The target was the phosphate regulon transcriptional regulatory protein PhoB from Gammaproteobacteria.

Target sequence: MASRILVVEDEVAIRDMLCFVLEQHGYECAEADTYQAALEQLGEPYPDLILLDWMFPGGSGIQLLKHLKVDEMLRQIPVVMLTARGEEEDKVRGLENGADDYVTKPFSPKELMARLKSVLRRVNPTSLDDTLEVGKLKLDPVSHRATLEEHPLEMGPTEFKLLHFFMTHPERVYSREQLLNNVWGTNVYVEDRTVDVHIRRLRKALKDHDHLVQTVRGSGYRFSTKL

Starting minibinder sequence: SLPGESEEERRERFILYALLQMKRLEYEGKAKTDAERIRLAMERVRAQYGDELTEAEIEYFVREAMKQFREWRRLKRAREAAQ

Structure prediction before any mutation:
Amino acid sequence: MASRILVVEDEVAIRDMLCFVLEQHGYECAEADTYQAALEQLGEPYPDLILLDWMFPGGSGIQLLKHLKVDEMLRQIPVVMLTARGEEEDKVRGLENGADDYVTKPFSPKELMARLKSVLRRVNPTSLDDTLEVGKLKLDPVSHRATLEEHPLEMGPTEFKLLHFFMTHPERVYSREQLLNNVWGTNVYVEDRTVDVHIRRLRKALKDHDHLVQTVRGSGYRFSTKL
Amino acid sequence: SLPGESEEERRERFILYALLQMKRLEYEGKAKTDAERIRLAMERVRAQYGDELTEAEIEYFVREAMKQFREWRRLKRAREAAQ
């Protein structure tokens, strides 16, 4: 699954350029041209990162940042500011109000991608395209292969997607509905107990390491190396 | 150039800036031909970076940006036709 970037920018030419560049580099793009439009995009599925143009009239960027940081779920979404050259006060204000990084316009595509990857790696230390490793468990999203202690694991496509999701989102509890939405998609009508079937199959495929996929009674499931 | 920036990164940065100017011209309803778009984009790049870039560099970056602008315009028109 590609990382989803919410681009908040009022100028259509800049917004189109950003989405064009992001899509060329394998990101999915959501767009907002106002503070209010950005708020409407902040729900499930949540964006993985917000790319925020700071130069909104009336300080809309700072208002959006402050809104994000008061909500327990939204404050977990990293924010990268787009700033104008020579606007040092805006950089300081944004970082003081919880922005994770900034990119000064004009920028190279390479610089933008590097900063996005750096911020995404810090919040989620494993990118969607990188080989994932937890202890002796390795998963390669490109080849669709998983190994445990260098031995291939046999699993179905759904178990692979589920494991991939868990390994990119460790330690967080997900309800059955959240797993359906993130792994099967929001337009798929699948019963909640289908999740339980695939969790059981995934645990079986993990053999001696099935403890990595944990039931949190009354809440759902978690991927964790902690007991 | 910027600290730690490679020559290729520098070229890409200015090409992207030129592309932005071409997109601005499109949304402003200016530049009716490709030649006019190149000329107007060069004027905008020169106005911002003329003290840093040579005319040969400006022409190079703008012509490279035009290749990306044509691709963007093709995709935009295809999307509009499908609506």

All structures and binding outcomes described here were computed predictions rather than measurements.

The first mutant carried E71I in helix 3 of the starting design, which served as the initial reference. Binder E71 had rested against target F20. Predicted binding was weaker, and the mutant could not be placed reliably on the target. Isoleucine would ordinarily suit an aromatic neighbour, so the contacts did not explain the loss.

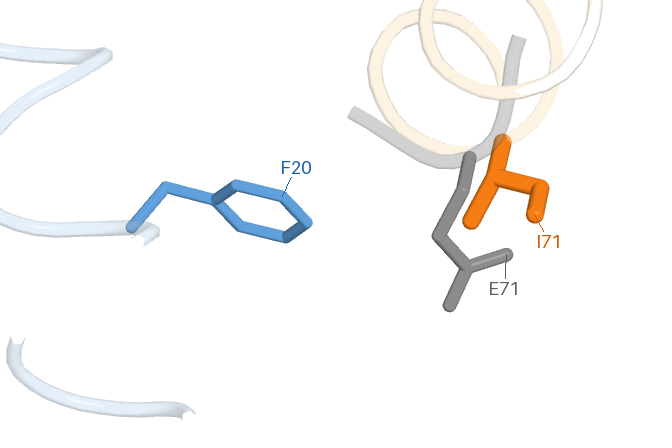
E71I beside target F20, with the old side chain in gray, the new one in orange and the target residue in blue. The close-ups each come from a single predicted structure, whose polar contacts are dashed; only those that persist from model to model count as bonds in the text.

K32R altered a binder loop residue that had no persistent contact with PhoB. Predicted binding was essentially unchanged, and the reference was kept. The arginine also made no lasting contact, which suggested that exchanging positive side chains here mattered little to the interface.

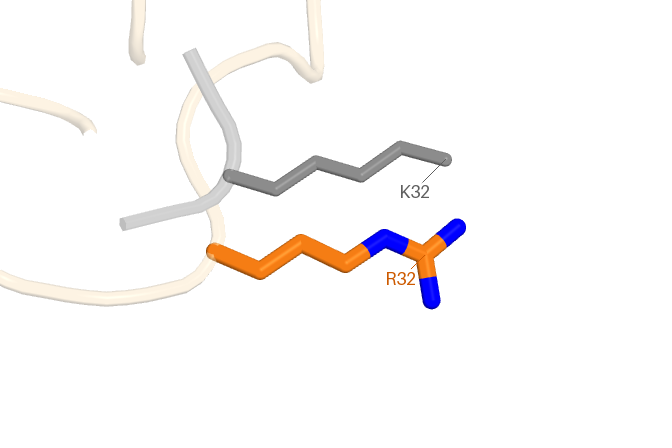
K32R, with no target residue near enough to be drawn.

In helix 1, L20K replaced a leucine that lay against target A13, I14 and M17. The mutation weakened predicted binding and left no dependable bound structure. These target side chains are nonpolar, and burying a charged amine among them was probably costly.

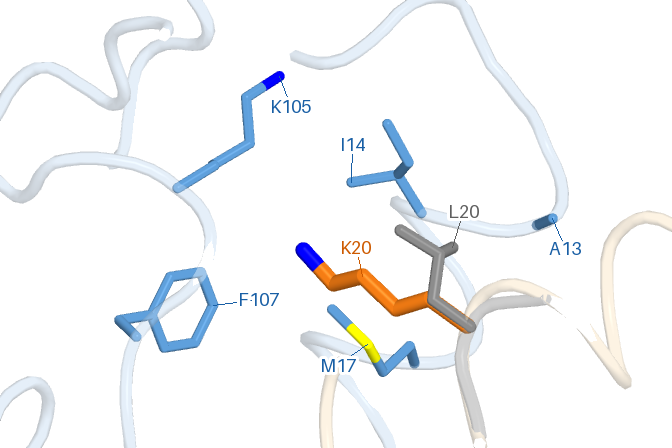
L20K laid onto the reference pose, with target A13, I14, M17, K105 and F107.

The helix 2 mutation Y49D removed a tyrosine that only grazed target P106. Predicted binding was weaker than for the reference, and the mutant's placement was uncertain. So marginal a contact hardly accounted for the result; a short, charged aspartate may instead have disturbed the binder's own helix or packing.

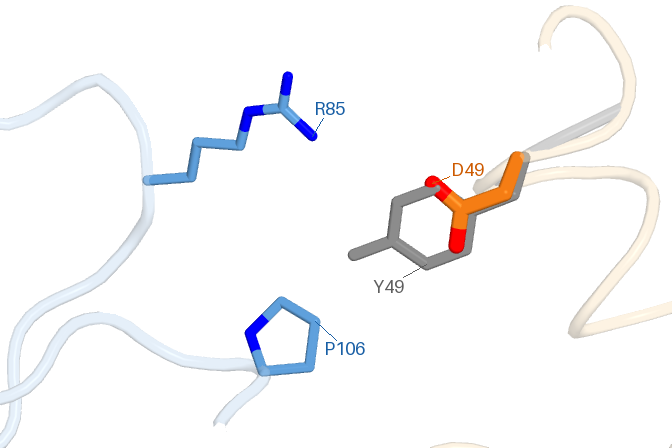
Y49D superimposed on the reference pose, near target R85 and P106.

K23R exchanged the helix 1 lysine that touched target A13 and M17 for another basic residue. Weaker binding was predicted, with no well-defined arrangement of the complex. Because the charge was conserved, the likelier cause was a poor fit of the broad guanidinium group beside these nonpolar residues.

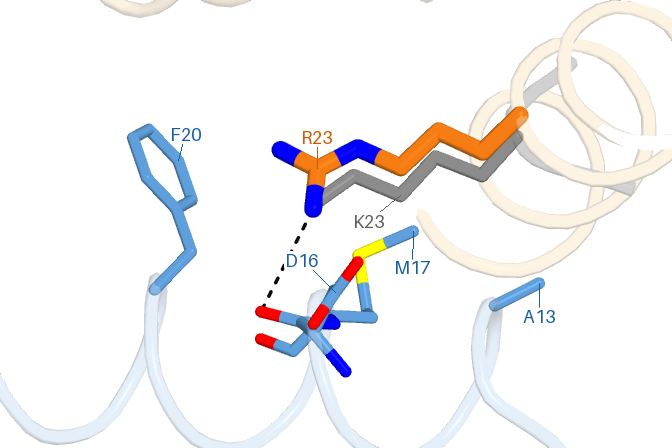
K23R with target A13, D16, M17 and F20.

L20I placed an isomer of leucine at the binder position contacting target A13, I14 and M17. This mutant had weaker predicted binding and could not be positioned with confidence. Together with L20K, it suggested that the site required leucine's shape as well as its hydrophobicity, since isoleucine branches closer to the backbone.

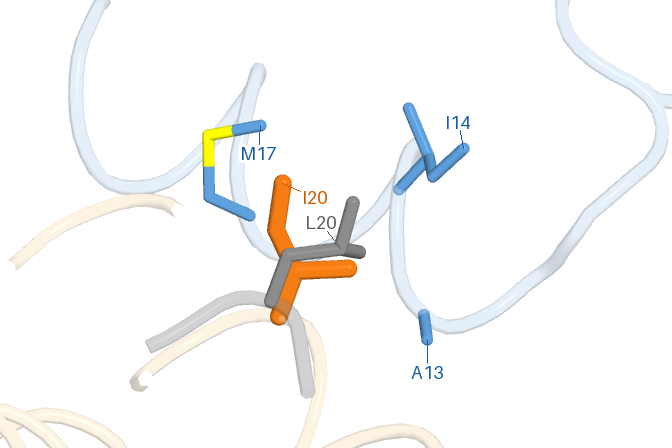
L20I with target A13, I14 and M17.

Binder R24, in helix 1, formed a salt bridge with target E11 and lay against both E11 and A13. With R24Q, predicted binding became weaker. No reliable contacts could be assigned to the mutant, but glutamine is shorter and neutral, making loss of the charge pairing a plausible cause.

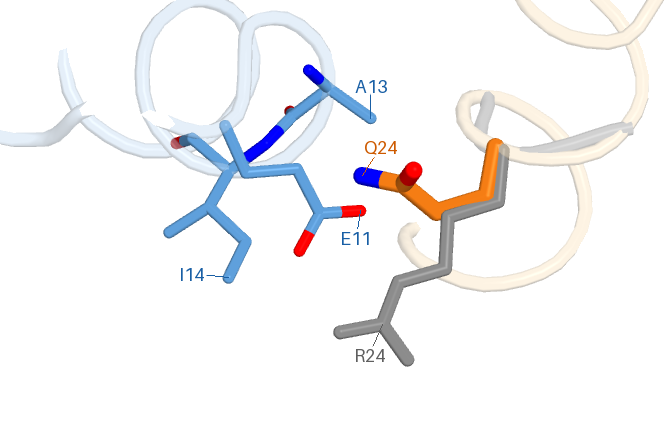
R24Q overlaid on the reference pose, with target E11, A13 and I14.

R24P substituted proline for the same arginine, the partner of target E11 and A13. The result was weaker predicted binding and an unresolved binding mode. Proline cannot form the salt bridge and lacks the backbone amide hydrogen needed within a helix, so it may also have distorted helix 1.

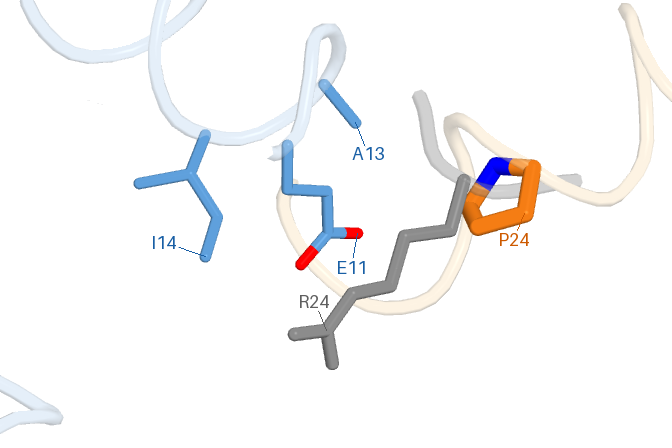
R24P overlaid on the reference pose, with target E11, A13 and I14.

L16Y introduced an aromatic ring into helix 1, where leucine had contacted target M17, F107 and P109. Predicted binding was stronger, and this mutant became the reference. Y16 retained M17 and P109 and reached target V21 in place of F107. Elsewhere, binder E9 lost contact with target K110, as did binder L19 with target F20. The larger side chain probably spanned the nonpolar surface between V21 and P109 well enough to outweigh those losses.

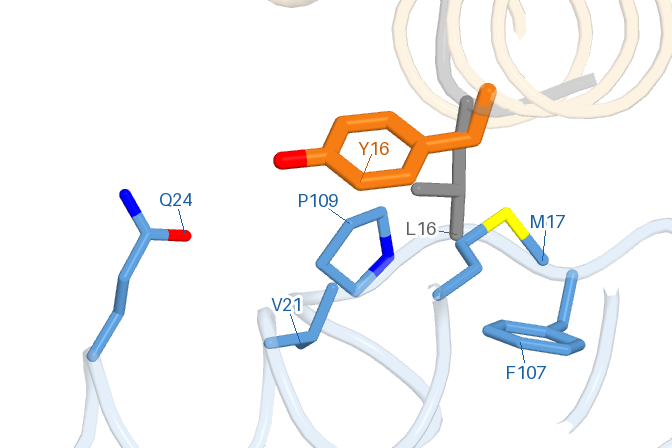
L16Y among target M17, V21, Q24, F107 and P109.

K23I was added to the L16Y reference, in which binder K23 touched only target M17. Predicted binding became much stronger, and the double mutant was carried forward as the reference. I23 packed against both A13 and M17 of the target. Further along helix 1, binder E12 gained contact with target P109 and hydrogen bonds to target S108 and the K110 backbone. Binder Y16 lost its contact with M17, and binder R24 no longer packed against target E11, although their salt bridge remained. Replacing a charge with a hydrophobic group likely suited the A13 and M17 patch and may have helped seat the whole helix.

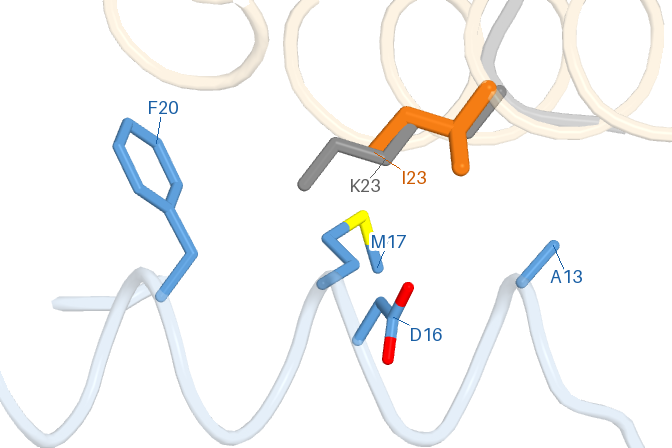
K23I with target A13, D16, M17 and F20.

R24P was then tested in the new reference, where the arginine paired with target E11 and touched A13. Binding was predicted to be much weaker. The proline merely brushed A13, and the binder shifted on the target. Binder E12 lost its interactions with target S108 and the K110 backbone, while binder F69 met target D16 and binder W72 gained contact with target C19 and a hydrogen bond to target E23. These new contacts apparently could not offset the missing salt bridge and a probable distortion of helix 1.

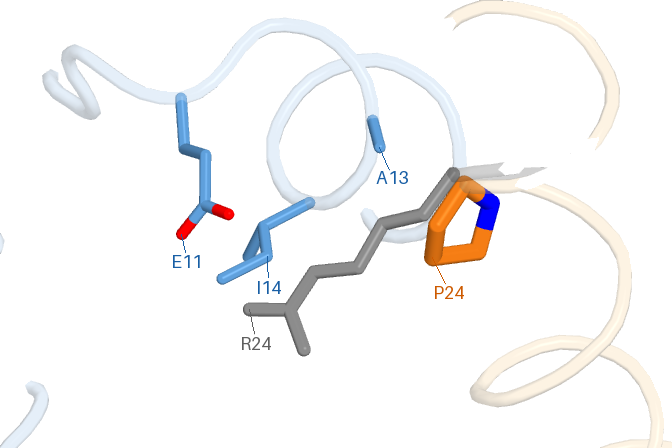
R24P with target E11, A13 and I14.

E12I removed the binder glutamate that lay against target S108 and P109 and hydrogen-bonded to S108 and the K110 backbone. Predicted binding was far weaker than for the reference. I12 kept only the P109 contact. An aliphatic side chain cannot accept hydrogen bonds, so this site, at the start of a target helix, appeared to need a polar partner.

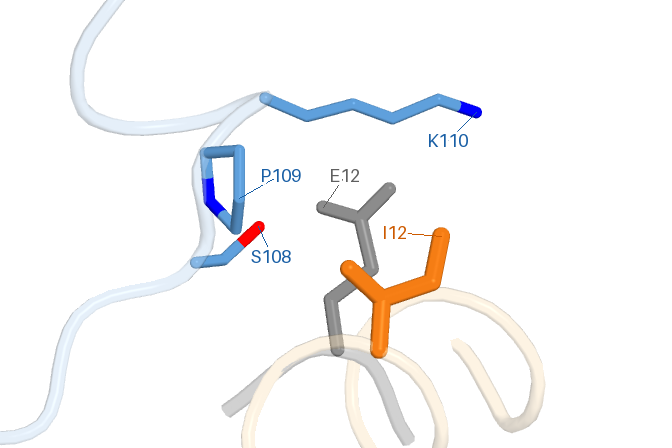
E12I with target S108, P109 and K110.

E71I was revisited in the double mutant, where binder E71 still leaned on target F20. This time predicted binding was about the same, and the mutation was not retained. I71 preserved the F20 contact. The contrast with the starting design suggested that a better-anchored helix 1 made the binder more tolerant of change at this helix 3 position.

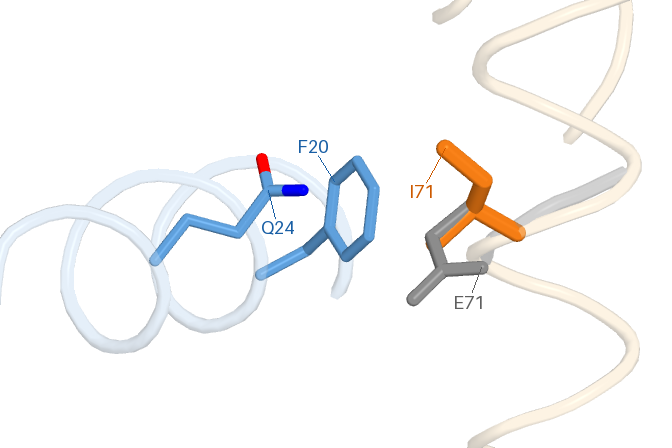
E71I with target F20 and Q24.

I23M put a longer, flexible side chain in place of the binder isoleucine contacting target A13 and M17. The mutation left predicted binding similar, and the reference stood. M23 touched target D16 and M17, binder Q68 gained a hydrogen bond to target Q24, and binder R24 lost contact with A13. Across lysine, arginine, isoleucine and methionine, an uncharged, hydrophobic side chain seemed to matter more here than exact shape.

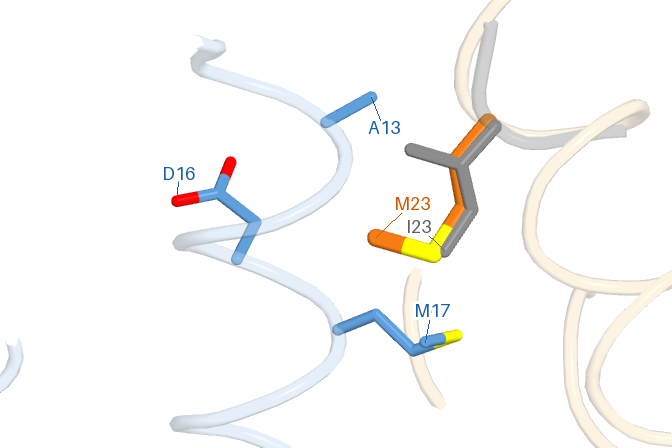
I23M with target A13, D16 and M17.

Y27H changed a helix 1 tyrosine that lay across target V12, A13 and D16 and hydrogen-bonded to D16. No appreciable change in predicted binding followed, so tyrosine was kept. H27 maintained the V12 and A13 contacts and the hydrogen bond. Binder Y16 regained target M17, whereas binder E12 lost its hydrogen bond to target S108. Either ring, each with a hydrogen-bond donor, appeared able to fill this role.

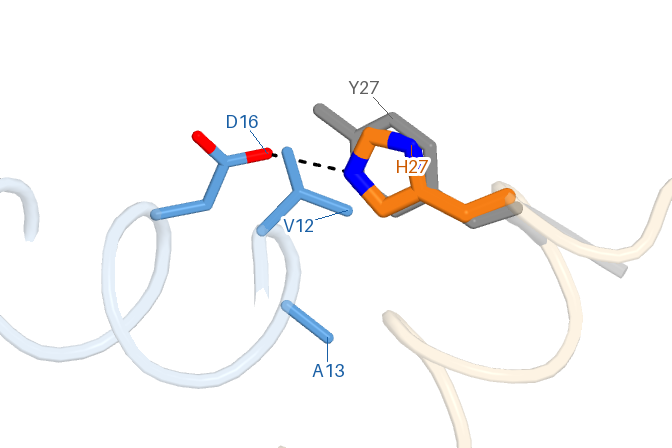
Y27H with target V12, A13 and D16.

In helix 3, W72V replaced a tryptophan that contacted target D16 and F20. Predicted binding weakened. V72 reached only F20, and the hydrogen bond from binder E12 to target S108 disappeared. Since Y27H had lost that same bond without a clear penalty, the smaller surface covered by valine was the more likely explanation.

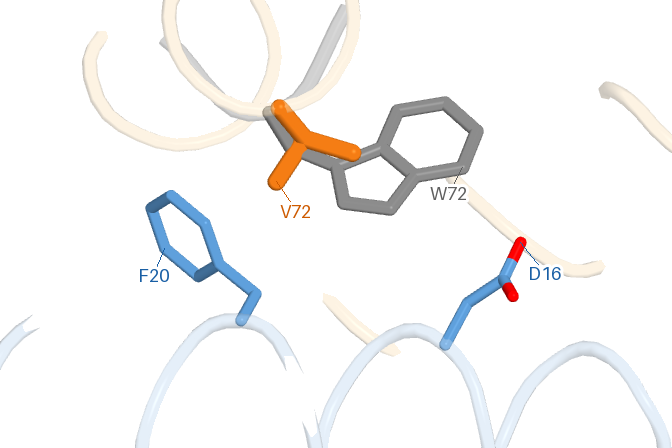
W72V with target D16 and F20.

E8Q neutralized a helix 1 glutamate that formed a salt bridge with target K110. The mutant was comparable to the reference in predicted binding and was not adopted. Q8 made only glancing contact with K110. The salt bridge therefore seemed to contribute little, perhaps because water competed for both charges.

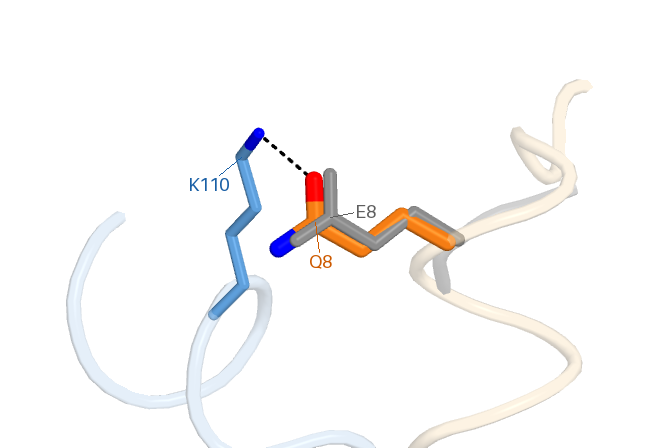
E8Q beside target K110.

The best design overall carried L16Y and K23I. Its predicted binding was much stronger than that of the starting design, and its interface was modelled with confidence.

Final sequence: SLPGESEEERRERFIYYALLQMIRLEYEGKAKTDAERIRLAMERVRAQYGDELTEAEIEYFVREAMKQFREWRRLKRAREAAQ

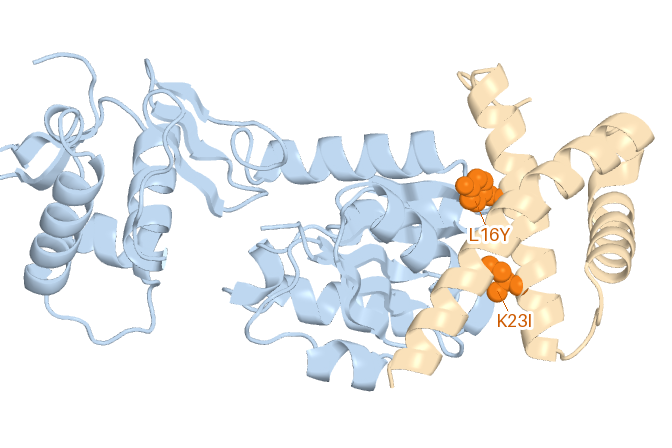
The whole final complex, with the target in pale blue, the binder in pale orange and the side chains introduced by L16Y and K23I as orange spheres.

Taken together, the predictions favored a binder whose helix 1 presented hydrophobic side chains to target A13, I14, M17, V21 and P109. This meant tyrosine at binder position 16, leucine at 20, and isoleucine or methionine at 23. Polar partners flanked this patch: glutamate at 12 for target S108 and the K110 backbone, arginine at 24 for target E11, and tyrosine or histidine at 27 for target D16. On helix 3, the large tryptophan at 72 was preferred for covering target D16 and F20.

The predictions disfavored positive charge at binder positions 20 and 23, isoleucine at 12 or 20, glutamine or proline at 24, valine at 72 and aspartate at 49. Positions 8 and 32 tolerated the conservative mutations tried, while 71 accepted isoleucine only in the improved design. Added hydrophobicity was thus favored where it replaced a charge facing nonpolar target residues, and disfavored where it removed the hydrogen bonds to target S108 and K110.